Interviewer: The target is a MoaD/ThiS family protein from a Nitrososphaerales archaeon.

Target sequence: MIKVKAYGHLAKALGKAELEIDKSEIKVKDILALITSSDTNKSRFSPLTVLIAINGVEISALNREDTIVKSGDELTLIPITHGG

Starting nanobody, numbered sequentially along the chain: QVQLVESGGGLVQAGGSLRLSCAVSGRISSIKEMGWFRQAPGKEREFVAGINLPRGIRYVADSAKGRFTISRDNAKNSVYLQMDSLKPEDTALYYCAALKEEILPLEIKESEVDYWGQGTQVTVSS

Folding the sequences together gives this model.
């Protein structure tokens, strides 16, 4: 199981701050597609507007959206307040 | 249409475990979400756990977090609720629920349920 923790308005959009995905491995971009059910939510979960970390490591230090998340990992989603 | 039959309830000591099963029959392909509700005597029926079948997303109520796990077996057309570290306050009639539509937010509301099972009794003794 892969754990997903969402903060702020992302948690409200999902209806839960935490959920589990039944996959052995999956790319970050595919997780984002999996947890959105409408076009209006897709921009809200974009890497451009959301800080994304795996076990506390931001994906910019990994393979970005193509980073593979494995069972036992925790994905954290935090809204970015834009400085811009 | 769709029939849901729960099983696996019973009497168990506090700290014990039970696994509830919900066998699904009929037009199974029409079902997008499944979950478990429970109703203790004198209380309203409350959400326990849910699973989005196409996406494989699982979620539990805060009261069940860390103790209950929802899962599915496609080959048996069944959904399970594994209940660990049971407490007397978990005593309730547990209902399987099925929905024809996916939901957001990820918490099944009673008004959204299309099919109910008959319920299976779980009694946790202290």
């Amino acid at each position: 199981m892969i754990k997903v923790k969402a903060y702020g308005h992302l948690a409200k959009a999902l209806g839960k701050a935490e959920l589990e995905i039944d996959k052995s491995e999956i790319k970050v971009k595919d997780i984002l597609a999996l947890i959105t059910s409408s076009d209006t939510n897709k921009s809200r979960f974009s890497p451009l507007t959301v800080l994304i970390a795996i076990n506390g490591v931001e994906i910019s230090a990994l393979n970005r959206e193509d980073t593979i998340v494995k069972s036992g990992d925790e994905l954290t989603l935090i809204p970015i307040t834009h400085g811009g | 249409q769709v029939q849901l039959v729960e099983s696996g309830g019973g009497l168990v000591q506090a700290g014990g475990s039970l696994r509830l099963s919900c066998a699904v029959s009929g037009r199974i392909s029409s079902i997008k979400e499944m979950g478990w509700f429970r109703q203790a005597p004198g209380k309203e029926r409350e959400f326990v756990a849910g699973i989005n079948l196409p996406r494989g997303i699982r979620y539990v109520a805060d009261s069940a977090k860390g103790r209950f796990t929802i899962s599915r077996d496609n080959a048996k057309n069944s959904v399970y609720l594994q209940m660990d570290s049971l407490k007397p306050e978990d005593t309730a009639l547990y209902y399987c629920a099925a929905l024809k539509e996916e939901i957001l937010p990820l918490e099944i509301k009673e008004s959204e349920v299309d099919y109910w099972g008959q319920g299976t009794q779980v009694t946790v003794s202290s």

Designer: All structures and effects on binding described here come from computation rather than measurement.

Interviewer: What happens with Arg58Thr in the binder's CDR2?

Designer: It comes out behind the starting design in the prediction. Arg58 forms a salt bridge with the target's Asp22, rests against that residue and Met1, and hydrogen-bonds backbone to backbone with Glu20. Threonine is short and uncharged, so it presumably cannot replace the ion pair, and the variant has no reliable pose.

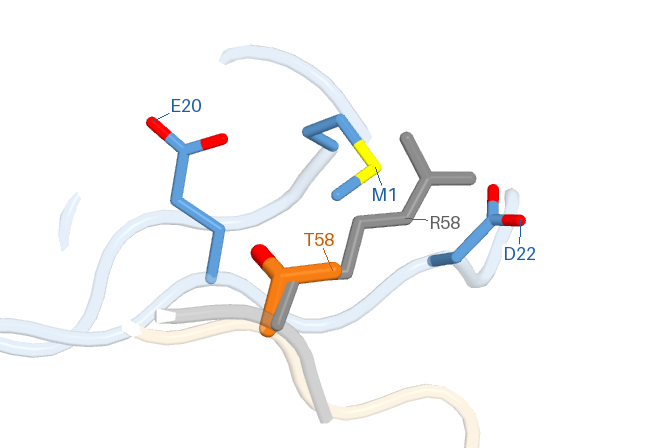
Arg58Thr beside the target's Met1, Glu20 and Asp22, with the old side chain gray, the new one orange and target residues blue. Each close-up shows one of several predicted models, with close polar atoms joined by dashes; the text counts only contacts that most of the models share.

Interviewer: And Glu33Asn in CDR1 together with Arg55Lys in CDR2?

Designer: That pair is predicted to be strongly deleterious, leaving the binding mode uncertain. Glu33 has no consistent target contact, whereas Arg55 lies against the target's Leu34 and hydrogen-bonds to the backbone of Leu34 and Thr36. Lysine may reproduce those bonds poorly, but this variant cannot separate the mutations.

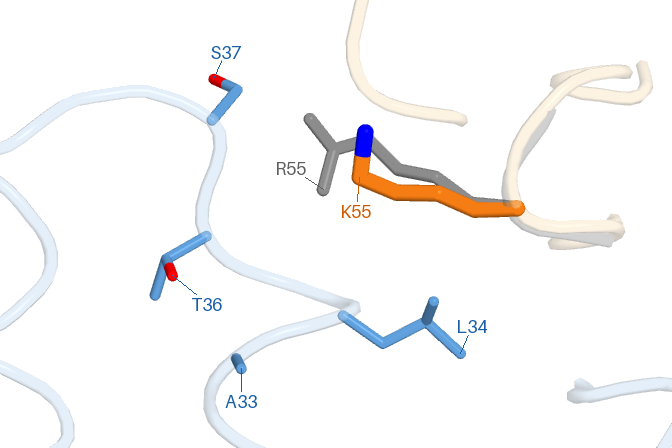
Arg55Lys, overlaid on the earlier design's pose, near the target's Ala33, Leu34, Thr36 and Ser37.

Interviewer: What about Arg55Phe?

Designer: It falls far behind in the prediction, with no dependable pose. A phenyl ring could in principle cover the target's Leu34, but it has no hydrogen-bond donors for the backbone at this helix end. Hydrophobic bulk seems a poor substitute for arginine.

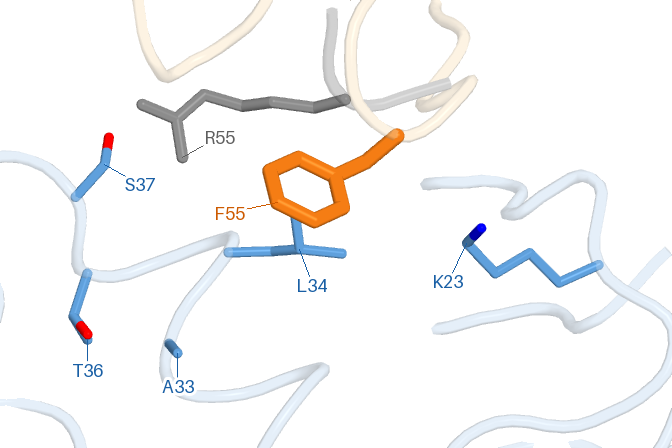
Arg55Phe with the target's Lys23, Ala33, Leu34, Thr36 and Ser37.

Interviewer: How does Gly56Phe, also in CDR2, fare?

Designer: This variant comes out ahead in the prediction and becomes the incumbent, the design that subsequent mutations build on. Gly56 offers only a backbone hydrogen bond to the target's Asp22. Phenylalanine keeps it and lays its ring against Asp22 and Lys23, probably using the aliphatic portions of these charged loop residues as a packing surface.

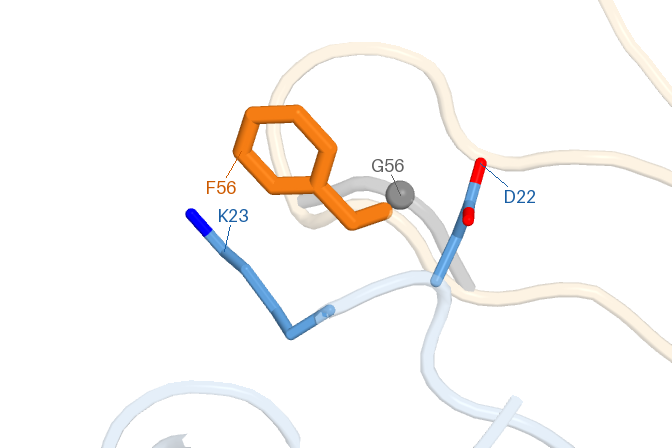
Gly56Phe next to the target's Asp22 and Lys23.

Interviewer: With Phe56 in place, what does Arg55Lys do alone?

Designer: It is predicted to be highly deleterious. In this incumbent, Arg55's steady contact is with the target's Leu34, and lysine retains it, but the binder's Ile57 loses touch with the target's Ile35. Positive charge alone appears insufficient. Arginine's broad, flat tip may help seat the loop, though the contacts only partly explain so large a drop.

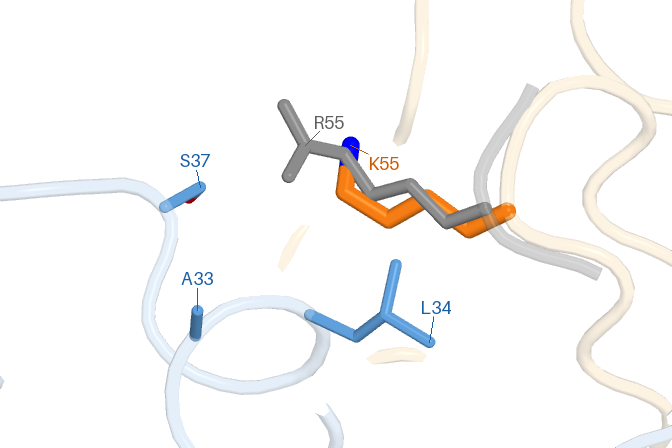
Arg55Lys near the target's Ala33, Leu34 and Ser37.

Interviewer: Over in CDR3, what is the effect of Leu106Gln?

Designer: The prediction puts it far behind the incumbent, and it cannot be placed with confidence. Leu106 makes a backbone hydrogen bond with the target's Leu14 and leans on Leu19. A polar amide is likely to be costly against that hydrophobic surface.

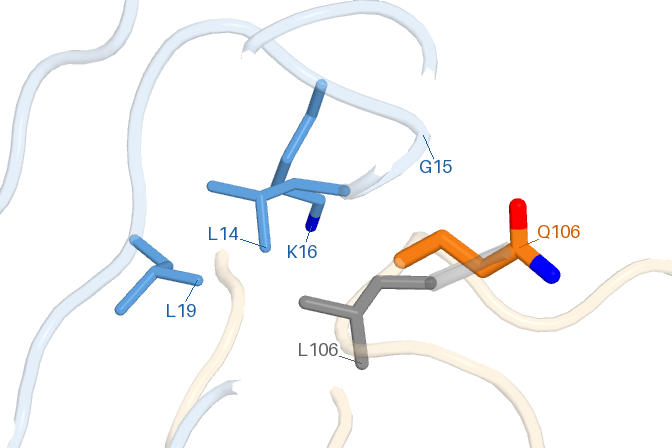
Leu106Gln among the target's Leu14, Gly15, Lys16 and Leu19.

Interviewer: Suppose Phe56Gly is combined with Tyr59His in CDR2.

Designer: The combination is predicted to be strongly deleterious, and its pose is unresolved. Glycine removes the ring lying on the target's Asp22 and Lys23, while histidine shortens the side chain resting on Lys16. Reverting position 56 presumably gives up the earlier gain, but each mutation's share is unknown.

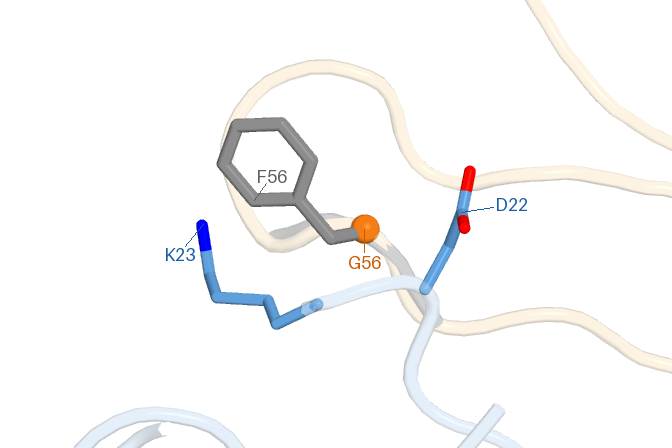
Phe56Gly beside the target's Asp22 and Lys23.

Interviewer: What does Pro105Glu do in CDR3?

Designer: It comes out far behind in the prediction. The incumbent's Pro105 sits against the target's helical Leu14, and the variant has no trustworthy pose. Glutamate brings charge to a nonpolar contact and removes proline's backbone constraint, either of which could unsettle the loop.

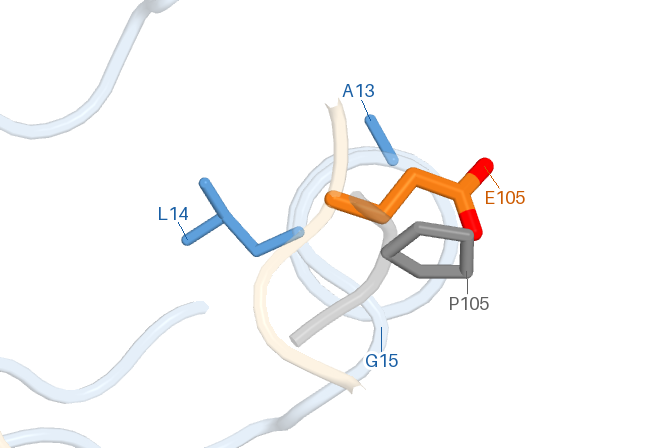
Pro105Glu with the target's Ala13, Leu14 and Gly15.

Interviewer: How about Ile57Gly with Arg58Leu?

Designer: A strongly deleterious effect is predicted, with no clear binding mode. Ile57 covers the target's Leu19 and Ile35, which glycine cannot do, and leucine cannot replace Arg58's salt bridge to Asp22. Hydrophobic packing and charge pairing are removed together, so neither can take the blame alone.

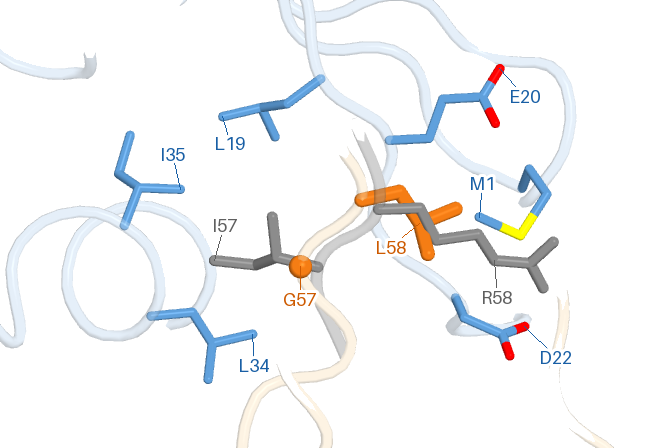
Ile57Gly and Arg58Leu, overlaid on the earlier design's pose, near the target's Met1, Leu19, Glu20, Asp22 and Ile35.

Interviewer: And Tyr59His by itself?

Designer: That lands far behind the incumbent in the prediction. Tyr59 rests on the target's Lys16, whereas histidine makes no lasting contact. The smaller, more polar ring probably covers lysine's long chain less well. This mutation is therefore enough for a large predicted loss even with Phe56 present.

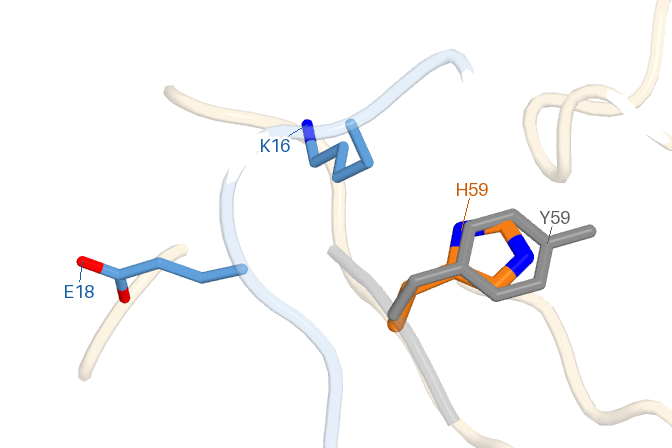
Tyr59His near the target's Lys16 and Glu18.

Interviewer: What comes of Arg58Ala plus Tyr59Gly?

Designer: They are predicted to be highly deleterious together, and no convincing pose emerges. The mutations strip away the side chains that meet the target's Met1, Asp22 and Lys16. A backbone bond to Glu20 remains chemically possible, but it seems to need support from side chains.

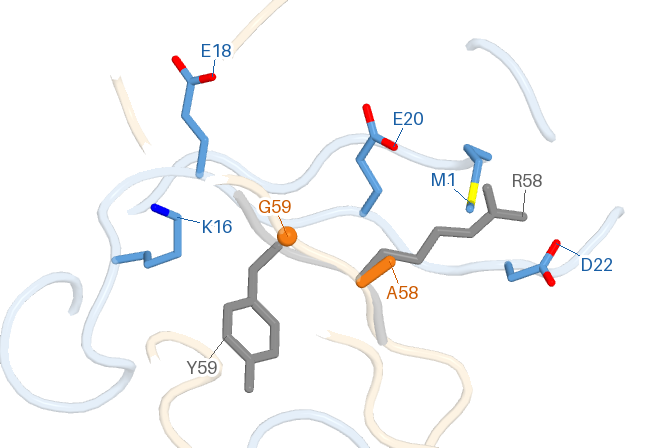
Arg58Ala and Tyr59Gly with the target's Met1, Lys16, Glu18, Glu20 and Asp22.

Interviewer: What about Phe56Ile alongside Tyr59Leu?

Designer: This variant trails far behind in the prediction, its placement uncertain. Both residues stay hydrophobic, but branched chains replace the rings against the target's Asp22, Lys23 and Lys16. Flat aromatic faces may suit these surfaces better, although the pair doesn't reveal which position matters more.

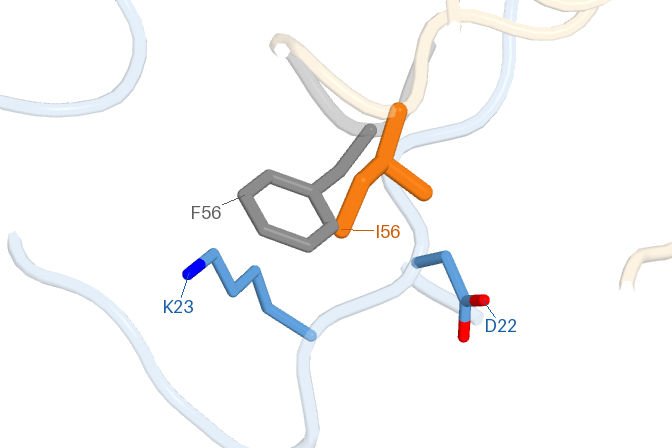
Phe56Ile, overlaid on the earlier design's pose, beside the target's Asp22 and Lys23.

Interviewer: How does Tyr59Phe compare with the incumbent?

Designer: It is predicted to be deleterious, though less so than histidine. Phenylalanine preserves the contact with the target's Lys16, so the contacts don't explain the loss. Tyrosine's hydroxyl may suit these polar surroundings, but no specific hydrogen bond is evident.

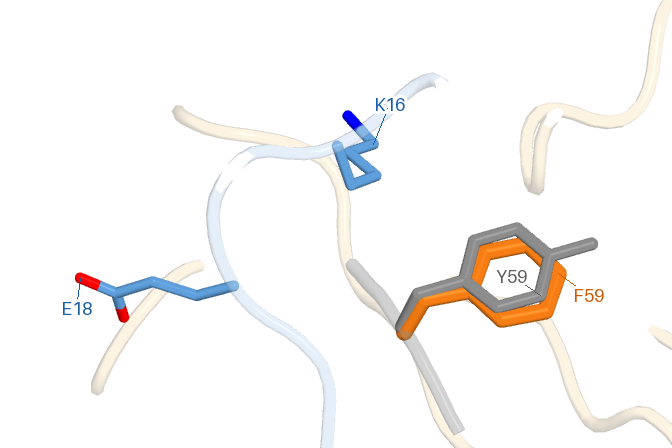
Tyr59Phe near the target's Lys16 and Glu18.

Interviewer: Returning to CDR3, what happens with Leu106Phe?

Designer: It is predicted to be beneficial, and this variant takes over as the incumbent. Phenylalanine keeps the backbone bond to the target's Leu14 and the contact with Leu19, and now also presses against Leu14 and Ile35. The binder's Tyr59 gains contact with Leu19 too. The larger ring appears to fill the hydrophobic patch between the target's helices and strand more completely.

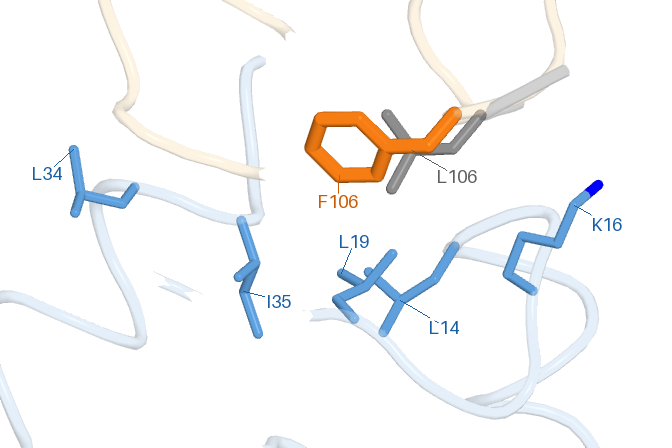
Leu106Phe among the target's Leu14, Lys16, Leu19, Leu34 and Ile35.

Interviewer: And Ile57Val in CDR2 with Glu102Asp in CDR3?

Designer: The pair comes out ahead in the prediction, so both mutations carry forward into a new incumbent. Ile57 touches the target's Leu19, Leu34 and Ile35, while valine keeps only Leu19. Neither acidic residue at 102 has a steady target contact, but the binder's Leu104 newly meets the target's Thr36. The loops may settle better around Phe106, yet the contacts give no clear explanation, and neither mutation can be credited alone.

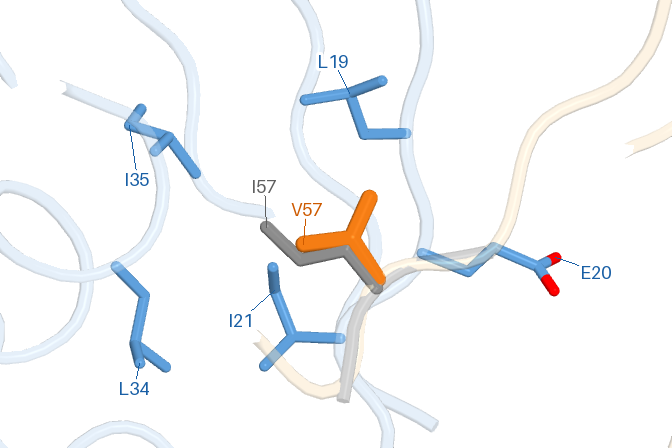
Ile57Val with the target's Leu19, Glu20, Ile21, Leu34 and Ile35.

Interviewer: What does Val57Tyr do together with Phe106Pro?

Designer: The prediction places it far behind, without a reliable pose. Tyrosine may crowd valine's spot on the target's Leu19. Proline removes the ring covering Leu14, Leu19 and Ile35, and its constrained backbone could disturb the hydrogen bond to Leu14. Either might be responsible.

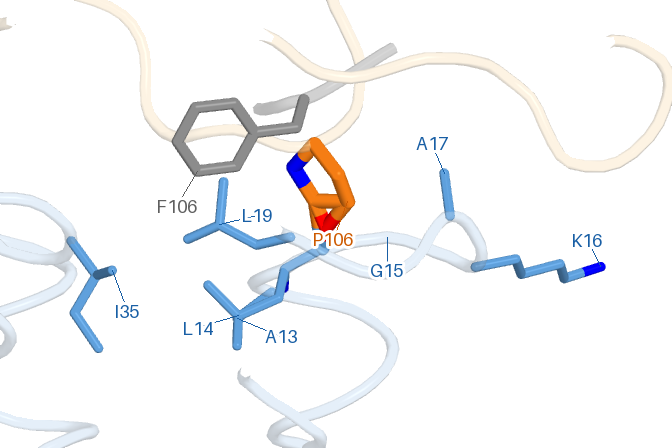
Phe106Pro near the target's Leu14, Gly15, Lys16, Leu19 and Ile35.

Interviewer: How about Val57Ala with Glu107Leu in CDR3?

Designer: That is predicted to be strongly deleterious, and the binding mode becomes doubtful. Alanine offers less surface to the target's Leu19. Glu107 only grazes the target's Gly15 and Lys16 in the incumbent, but it forms a salt bridge with Lys16 in the starting design, so its charge may still help. The effects cannot be separated.

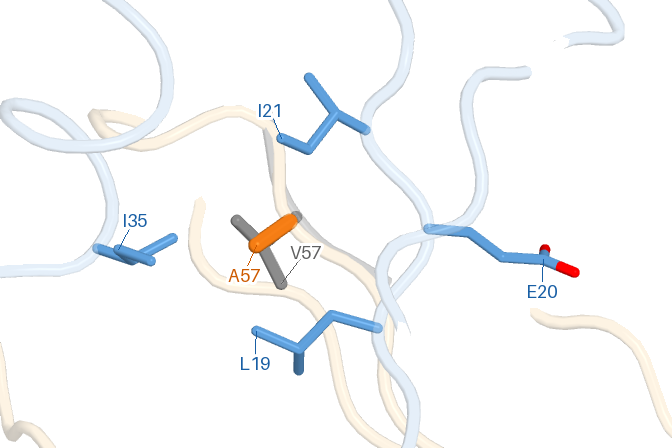
Val57Ala beside the target's Leu19, Glu20, Ile21 and Ile35.

Interviewer: And Val57Gly on its own?

Designer: It comes out far behind in the prediction, with no settled pose. Glycine has no side chain to put against the target's Leu19 and makes the backbone more flexible. The position seems to tolerate trimming from isoleucine to valine but still to need hydrophobic bulk.

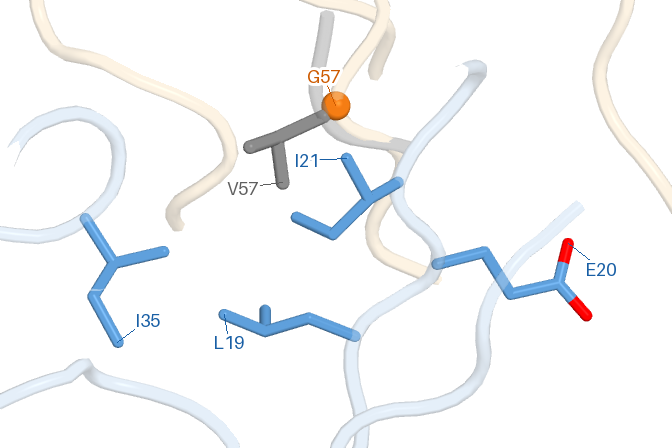
Val57Gly, overlaid on the earlier design's pose, near the target's Leu19, Glu20, Ile21 and Ile35.

Interviewer: What is the effect of Phe106Leu in this background?

Designer: It is predicted to be highly deleterious. The ring spanning the target's Leu14, Leu19 and Ile35 is gone, and the variant cannot be confidently positioned. Leucine does support a pose in earlier designs, but those have Ile57 reaching Ile35. With the shorter Val57, the interface may depend more on Phe106 to cover that patch.

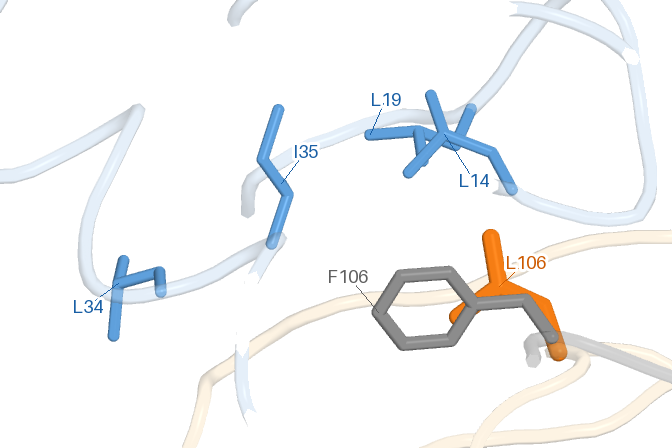
Phe106Leu with the target's Leu14, Leu19, Leu34 and Ile35.

Interviewer: Which design is best overall?

Designer: The incumbent carrying Gly56Phe, Ile57Val, Glu102Asp and Leu106Phe. It comes out far ahead of the starting nanobody in the prediction, and its modelled interface is confident.

Final sequence: QVQLVESGGGLVQAGGSLRLSCAVSGRISSIKEMGWFRQAPGKEREFVAGINLPRFVRYVADSAKGRFTISRDNAKNSVYLQMDSLKPEDTALYYCAALKEDILPFEIKESEVDYWGQGTQVTVSS

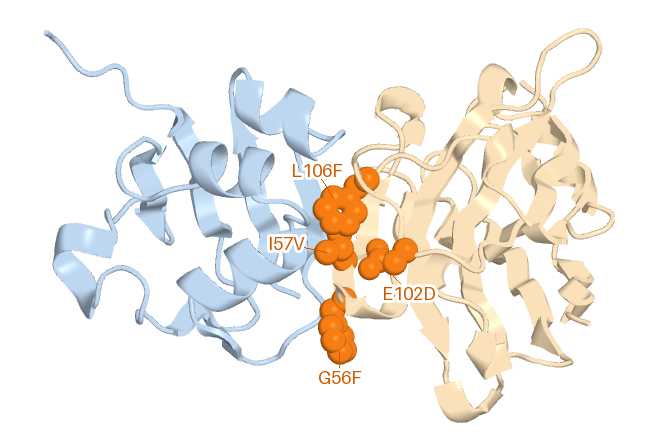
The whole final complex, with the target pale blue, the binder pale orange and side chains that differ from the start as orange spheres.

Interviewer: So what does this target want from a binder?

Designer: The predictions favor a filled hydrophobic patch around the target's Leu14, Leu19 and Ile35. The binder's Phe106 spans it, with a modest branched side chain at 57 on Leu19 and Pro105 against Leu14. Backbone hydrogen bonds from binder positions 56, 58 and 106 to the target's Asp22, Glu20 and Leu14 appear to hold both loops in register.

Around that core, they favor aromatic rings against the target's lysines: Phe56 on Lys23 and Asp22, and Tyr59 on Lys16 and Leu19. Arginine is preferred at 55, by the target's Leu34 and Thr36, and at 58, paired with Asp22. The binder's Leu104 meets the target's Thr36 and Ser37, and framework Lys65 pairs with Glu18, though neither position is varied here.

The predictions argue against glutamine at 106, glutamate at 105, emptying position 57 and giving up either arginine. Even conservative swaps, such as lysine at 55 or phenylalanine at 59, are disfavored, so the exact side chain seems to matter as well as its chemical class.